The target was a bacterial HEPN domain-containing protein, represented by this sequence: MLRSGAGLPADTVCFHAQQCVEKYLKALLALRGIAFPKTHNLRALMGLVPRNDQPQFSEDEQDVLTDYATGARYPGWGDVPPREAREAVKLARRIRREIRRLFPKEALPRRKR

The starting design was a 67-residue minibinder: MSLSPAERFEIVYKEFVEYIKKEAEPFLEALEKGEIKGEEAVEEIAELIEEAEEIFEALREELKKEQ

Computed backbone of the complex, before any changes:
């Protein structure tokens, strides 16, 4: 999803950017043996992540991404500016990269894609 | 607060299944509408699988360290 974005509406791209961050935060919590609620709320998930494991992810960024999944900021098709979708993808890629650095090296691909 | 190895595996497994399912739905819709090609949809699913594989490997390695 983050890689392609081809042919998808900007609001759909933003939704999937939120989903990517949510899944990597939940993966990190599972790796640390930390239980978490069933939620799309990134602020709630971030609050469970140990301080030394937290990615650079401001509360404003957490709230903006969360809104893409909850419908509060999920406008109809075509309402989201393309620049906003690109920024959401950049943010999701950064968070994914930071969390992936916490993974054991053996778990990560050795090659770029 | 603390999860057993079985609980951690189950969570990662369920997240993988749900992640694939939710991310695939827009591609299925776009395919049905003719907005993308089957090759593009397969490529996106392959990326999701790679992400899941690295998460499972991370869990596997973390569990080894706890032994």
């Amino acid at each position: 999803m983050l890689r392609s974005g081809a042919g998808l509406p900007a609001d759909t791209v933003c939704f999937h950017a939120q989903q990517c961050v949510e899944k990597y935060l939940k993966a990190l919590l599972a790796l640390r043996g930390i239980a978490f609620p069933k939620t799309h709320n990134l602020r709630a998930l971030m609050g469970l992540v140990p301080r030394n494991d937290q990615p650079q992810f401001s509360e404003d960024e957490q709230d903006v991404l969360t809104d893409y999944a909850t419908g509060a900021r999920y406008p109809g098709w075509g309402d989201v500016p393309p620049r906003e979708a690109r920024e959401a993808v950049k943010l999701a890629r950064r968070i994914r990269r930071e969390i992936r650095r916490l993974f054991p090296k053996e778990a990560l691909p050795r090659r770029k894609r | 607060m603390s999860l057993s190895p079985a609980e951690r595996f189950e969570i990662v497994y369920k997240e993988f299944v749900e992640y694939i399912k939710k991310e695939a739905e827009p591609f299925l819709e776009a395919l049905e509408k003719g907005e993308i090609k089957g090759e593009e949809a397969v490529e996106e699913i392959a990326e999701l699988i790679e992400e899941a594989e690295e998460i499972f490997e991370a869990l596997r390695e973390e569990l080894k360290k706890e032994q």

The binder laid two helices across a largely helical site on the target, where Y24, A27, L31 and F103 formed a hydrophobic patch. Around it lay the basic K23, K26, R96 and R100, the loop from G33 to F36, and the target's N-terminus. All structures and effects described here were computed, and none was confirmed by experiment.

The first mutant changed E to F at position 15 and E to L at position 51. The binder's E15 had formed salt bridges with target K23 and K26, while E51 had touched target Y24 and paired with R96. With these mutations, the binder was expected to bind much less tightly. No reliable pose emerged, perhaps because two acids facing basic residues had been removed together. The starting sequence remained the working design.

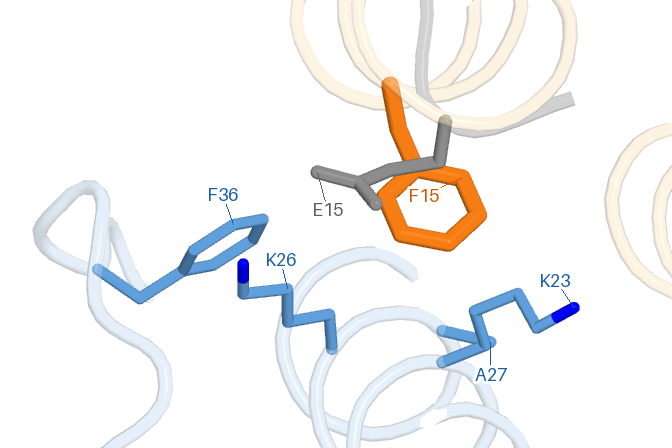
E to F at position 15 near target K23, K26 and F36, with the old side chain gray, the new one orange and target residues blue. Throughout, dashed lines are the polar contacts of just the one model drawn; a bond that most other predictions lack is treated as absent in the text.

The next mutant changed E to R at position 15, opposite the same two lysines, and E to K at position 47, which had paired with target R3. These reversals likely made it a far looser binder than the working design. It could not be placed with confidence, plausibly because both new positive charges faced positive partners.

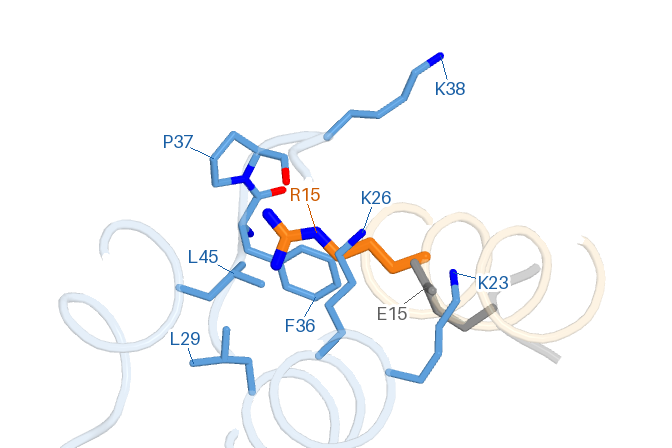
E to R at position 15, overlaid on the earlier pose, near target K23, K26 and K38.

In the second helix, E to V at position 44 was combined with I to V at position 55. E44 had hydrogen-bonded to the target's M1 backbone and S4, and I55 had rested on target Y24, A27 and F103. With both applied, binding was presumably maintained. V44 made no stable contact and V55 lost Y24, but the binder's F16 reached target Y24 and A27, possibly compensating. Neither mutation was kept.

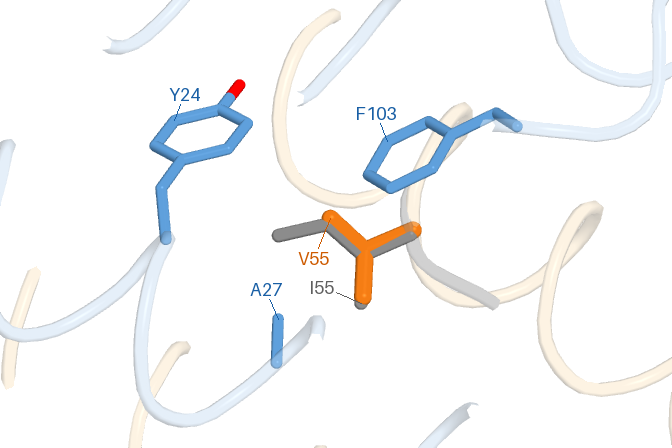
I to V at position 55, with target Y24, A27 and F103.

E to G at position 23 was then paired with E to Q at position 62. The binder's E23 had hydrogen-bonded to target H16, and E62 had touched target L31 and formed a salt bridge with R32. Predicted binding improved greatly, and this became the working design. G23 only grazed the target, Q62 retained L31, and the binder's P26 gained target T12. Removing a side chain may have let the first helix settle better, although the two effects could not be separated.

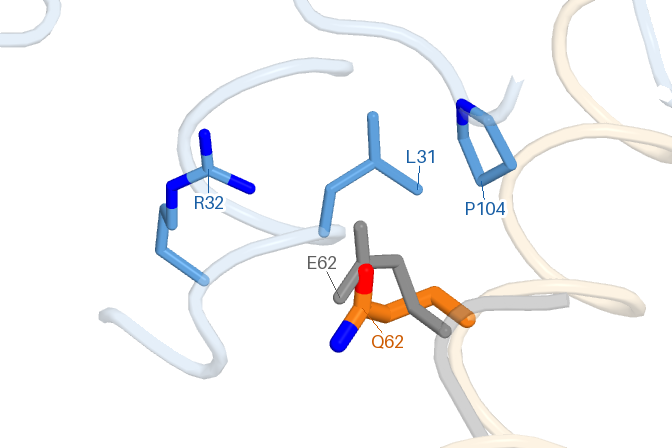
E to Q at position 62, with target L31, R32 and P104.

Another mutant carried E to F at position 47 and A to S at position 58. E47 had by now contacted target R3 and paired with R96, while A58 sat against target L31 and F103. The binder was expected to bind far less tightly. F47 touched R96 without balancing its charge, and both S58 and the binder's L59 lost target L31. A hydroxyl probably suited this hydrophobic patch poorly, though the lost salt bridge may also have mattered.

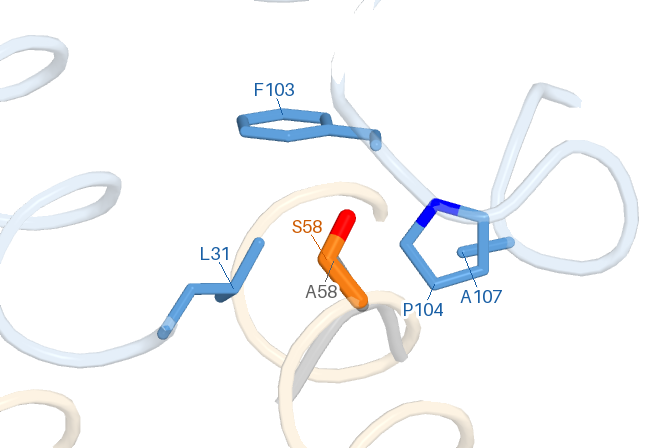
A to S at position 58, with target L31, F103 and P104.

R to N at position 8 came with Q to L at position 62. The binder's R8 had hydrogen-bonded to the backbone of target A30 and L31 and lain against G33, and Q62 had touched L31. The pair likely made a much looser binder, for which no dependable pose was found. Arginine can cap exposed carbonyls at the end of a helix, and asparagine was probably too short to do so.

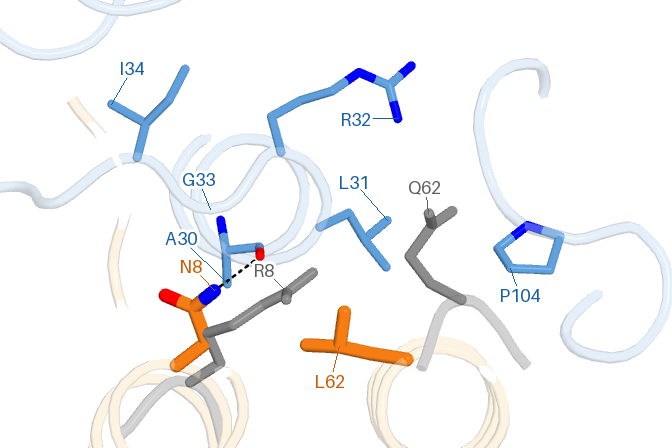
R to N at position 8 and Q to L at position 62, with target A30, L31, R32 and G33.

The following mutant changed S to N at position 2, which had only brushed target G33, and E to R at position 53, which had no lasting contact. With these applied, binding was presumably enhanced, and both were carried forward. Neither residue gained a partner, so their own contacts did not explain the result. Elsewhere, the binder's Y19 acquired a hydrogen bond to target H16, and its E51 replaced E54 in bonding to target Y24.

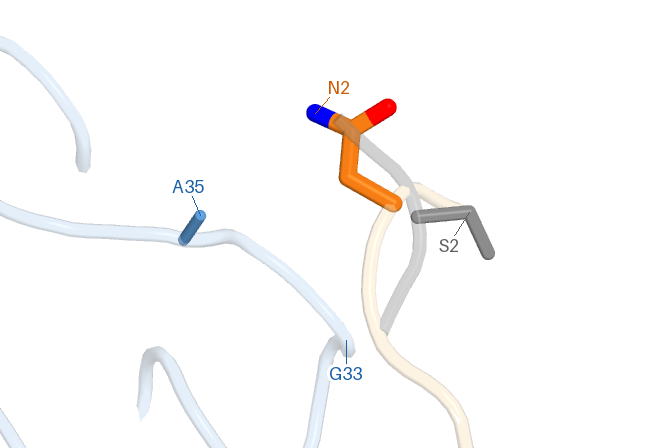
S to N at position 2, with target G33 and A35.

E to F at position 15 was tested again, alongside L to A at position 48. E15 had bridged target K23 and K26, close to the acidic E22, whereas L48 had scarcely reached target H16. Computed binding deteriorated sharply against the working design. F15 lay against target E22, K23 and K26 without forming salt bridges, A48 touched target M1, and the binder's Y19 lost H16. Packing apparently could not replace charge pairing, though the smaller residue at 48 may have contributed.

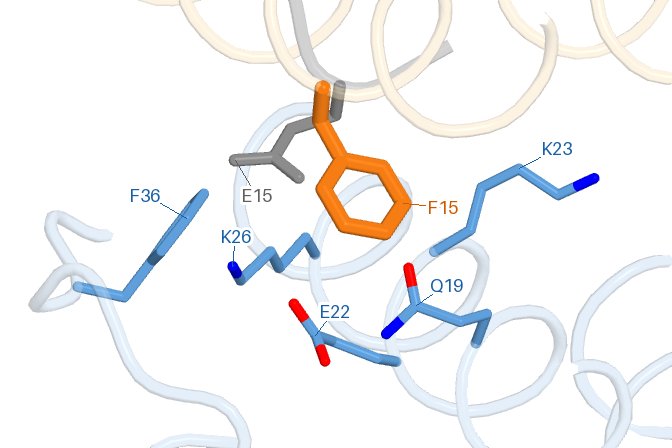
E to F at position 15, with target E22, K23 and K26.

R to I at position 8 was combined with R to D at position 60. R8 had bonded to the backbone of target A30 and L31, and R60 had paired with target E106. With these mutations, the binder was expected to bind much more weakly. Its placement was uncertain, but the isoleucine side chain could donate no hydrogen bonds, and aspartate may have repelled E106.

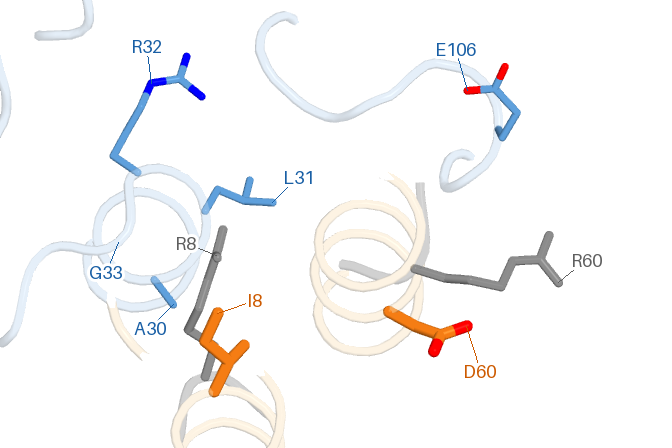
R to I at position 8 and R to D at position 60, with target A30, L31 and E106.

A further mutant changed E to D at position 51 and E to R at position 54. E51 had engaged target Y24 and R96, and E54 had paired with target R100. This likely produced a far looser binder than the working design. D51 kept both partners and added R100, but R54 put a positive charge beside that same arginine, and the binder's Y19 lost target H16. Repulsion was a plausible cause, as was a shift imposed by the shorter acid.

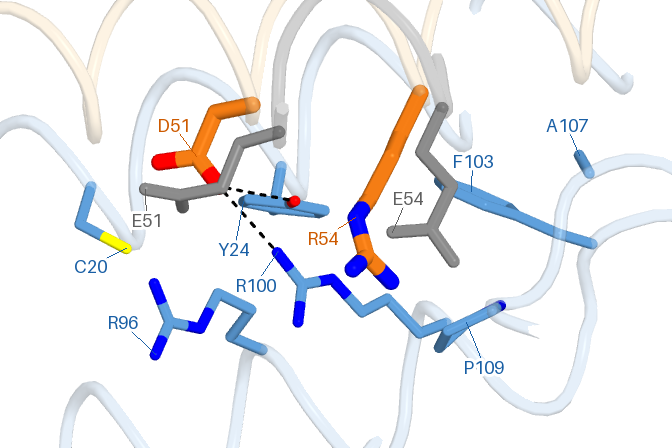
E to D at position 51 and E to R at position 54, with target Y24, R96 and R100.

F to Q at position 27 accompanied E to I at position 61. The binder's F27 had touched target M1 and L8, while E61 had lain on target P104 and uncomfortably near the acidic E106. With both applied, binding was presumably strengthened, and the mutant became the working design. Q27 made only glancing contact, whereas I61 covered P104, E106 and A107, and the binder's R53 bonded to the A107 backbone. Exchanging a repelled charge for hydrophobic packing offered the likeliest explanation.

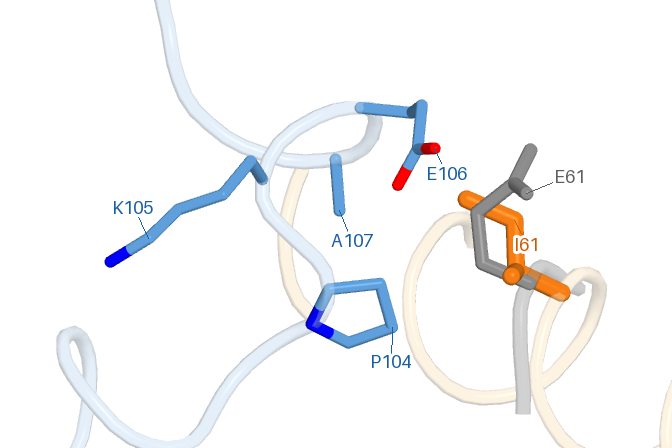
E to I at position 61, with target P104, E106 and A107.

Next came Y to L at position 19 and R to F at position 53. The binder's Y19 had hydrogen-bonded to target H16 and also touched Q19, C20 and K23, while R53 had bonded to the target's A107 backbone. Predicted binding fell steeply. L19 retained only K23, and F53 had no persistent contact. Leucine seemed too small to cover the tyrosine's broad footprint, and neither new side chain could form hydrogen bonds.

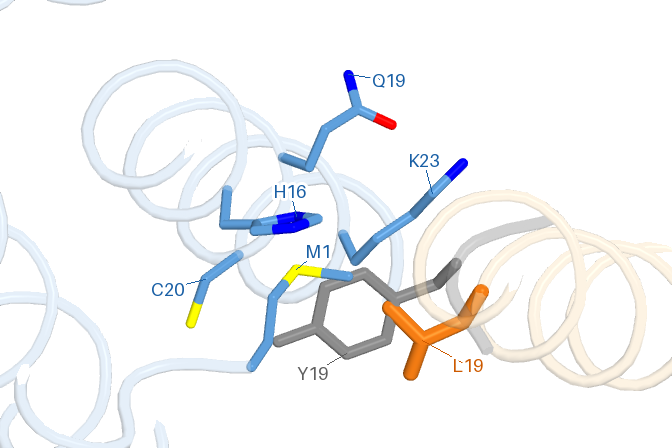
Y to L at position 19, with target H16, Q19, C20 and K23.

R to I at position 8 was then joined with E to D at position 51, altering the residues that had held the target's A30 and L31 backbone and its Y24 and R96, respectively. The binder was expected to bind far less tightly. D51 preserved its partners, but I8 lost hold of the target, and the binder's L3 slipped from target I34 and A35 toward A30. This pointed to the missing arginine, without clearing the aspartate.

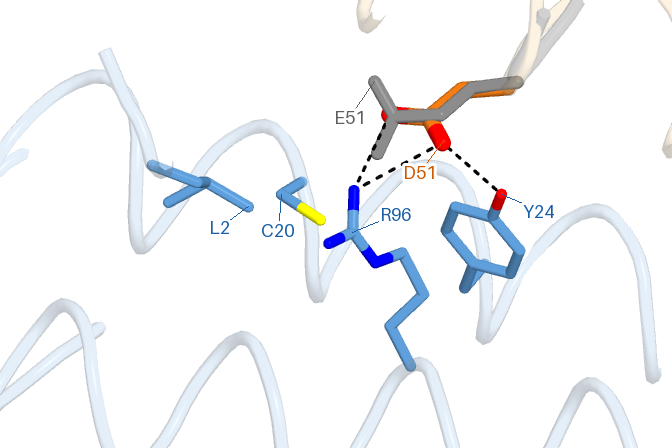
E to D at position 51, with target C20, Y24 and R96.

E to M at position 43, which had touched target R3, was paired with E to A at position 51, which had contacted target Y24 and R96. These mutations likely made the binder neither tighter nor looser, and were not adopted. M43 still touched R3, and A51 kept Y24 while giving up the salt bridge. That bridge therefore appeared dispensable here, unless methionine offset its loss.

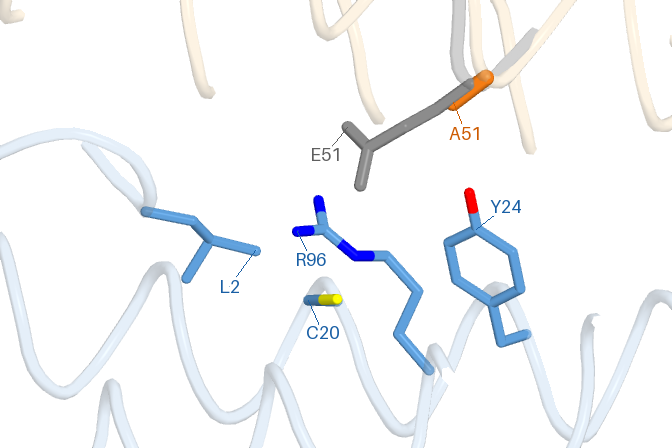
E to A at position 51, with target C20, Y24 and R96.

K to N at position 22 was tested with E to R at position 44. The binder's K22 had rested on target F15, and E44 had bonded to the backbone of target M1 and S4. With both applied, binding was presumably unchanged, and the working design stood. N22 kept F15 and added a hydrogen bond to target Q19, while R44 merely skimmed target A6 and L8. As with valine earlier, the bonds from position 44 seemed to contribute little.

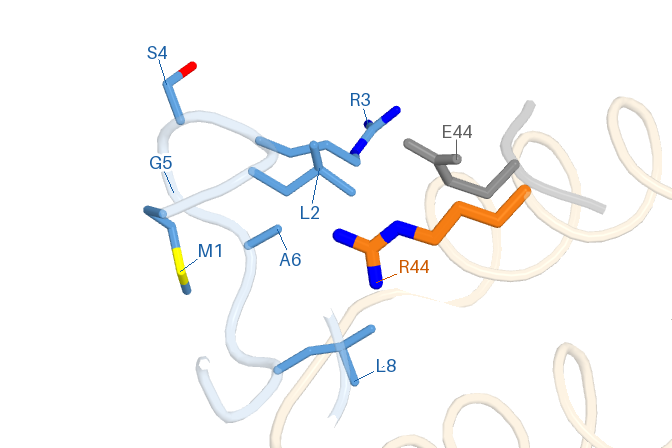
E to R at position 44, with target M1, S4, A6 and L8.

I to V at position 55 returned, together with K to R at position 65. I55 had packed against target Y24, A27 and F103, and K65 had hardly touched target P104. Computed binding improved, and both mutations were kept. R65 made no stable contact. V55 again released Y24, which now hydrogen-bonded to the binder's E51, while the binder's F16 and I11 gained target A27 and A30, respectively. The smaller residue may have let its neighbours approach, but its earlier neutral pairing left the credit uncertain.

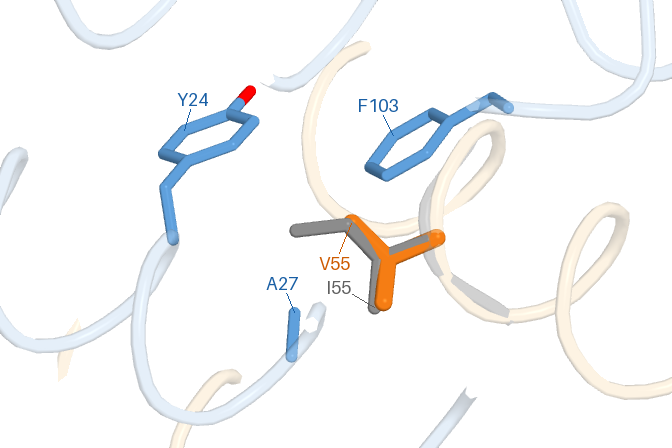
I to V at position 55, with target Y24, A27 and F103.

This mutant was the best overall, with a confidently modelled interface and much stronger predicted binding than the starting design: MNLSPAERFEIVYKEFVEYIKKGAEPQLEALEKGEIKGEEAVEEIAELIEEAREVFEALRIQLKREQ

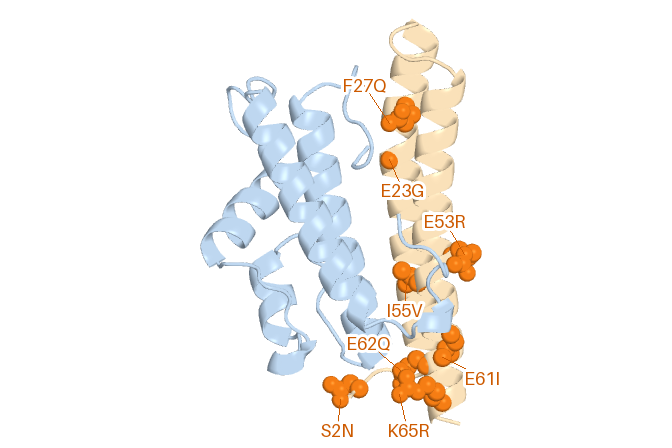
The final complex, with the target pale blue, the binder pale orange and side chains that differ from the start as orange spheres.

Taken together, the predictions favored a hydrophobic centre flanked by well-matched polar residues. Compact nonpolar side chains at binder positions 55 and 58, supported by F16 and L59, suited target A27, L31 and F103, and isoleucine at 61 suited the region around target P104. At the edges, they favored arginine at 8 for the backbone of target A30 and L31, glutamate at 15 for target K23 and K26, and tyrosine at 19 for the surface around target H16. Acids at 47 and 54 complemented target R96 and R100, and glycine at 23 with glutamine at 62 accompanied the largest gain. Positions 22, 43 and 44 appeared tolerant, and position 51 accepted alanine, although its leucine and aspartate mutants fared poorly.

The features to avoid were replacement of the binder's R8, E15 or Y19, positive charges facing the target's basic residues, acids near target E106, and a polar residue at binder position 58. Because every mutant carried two mutations, each of these preferences remained an inference from paired changes.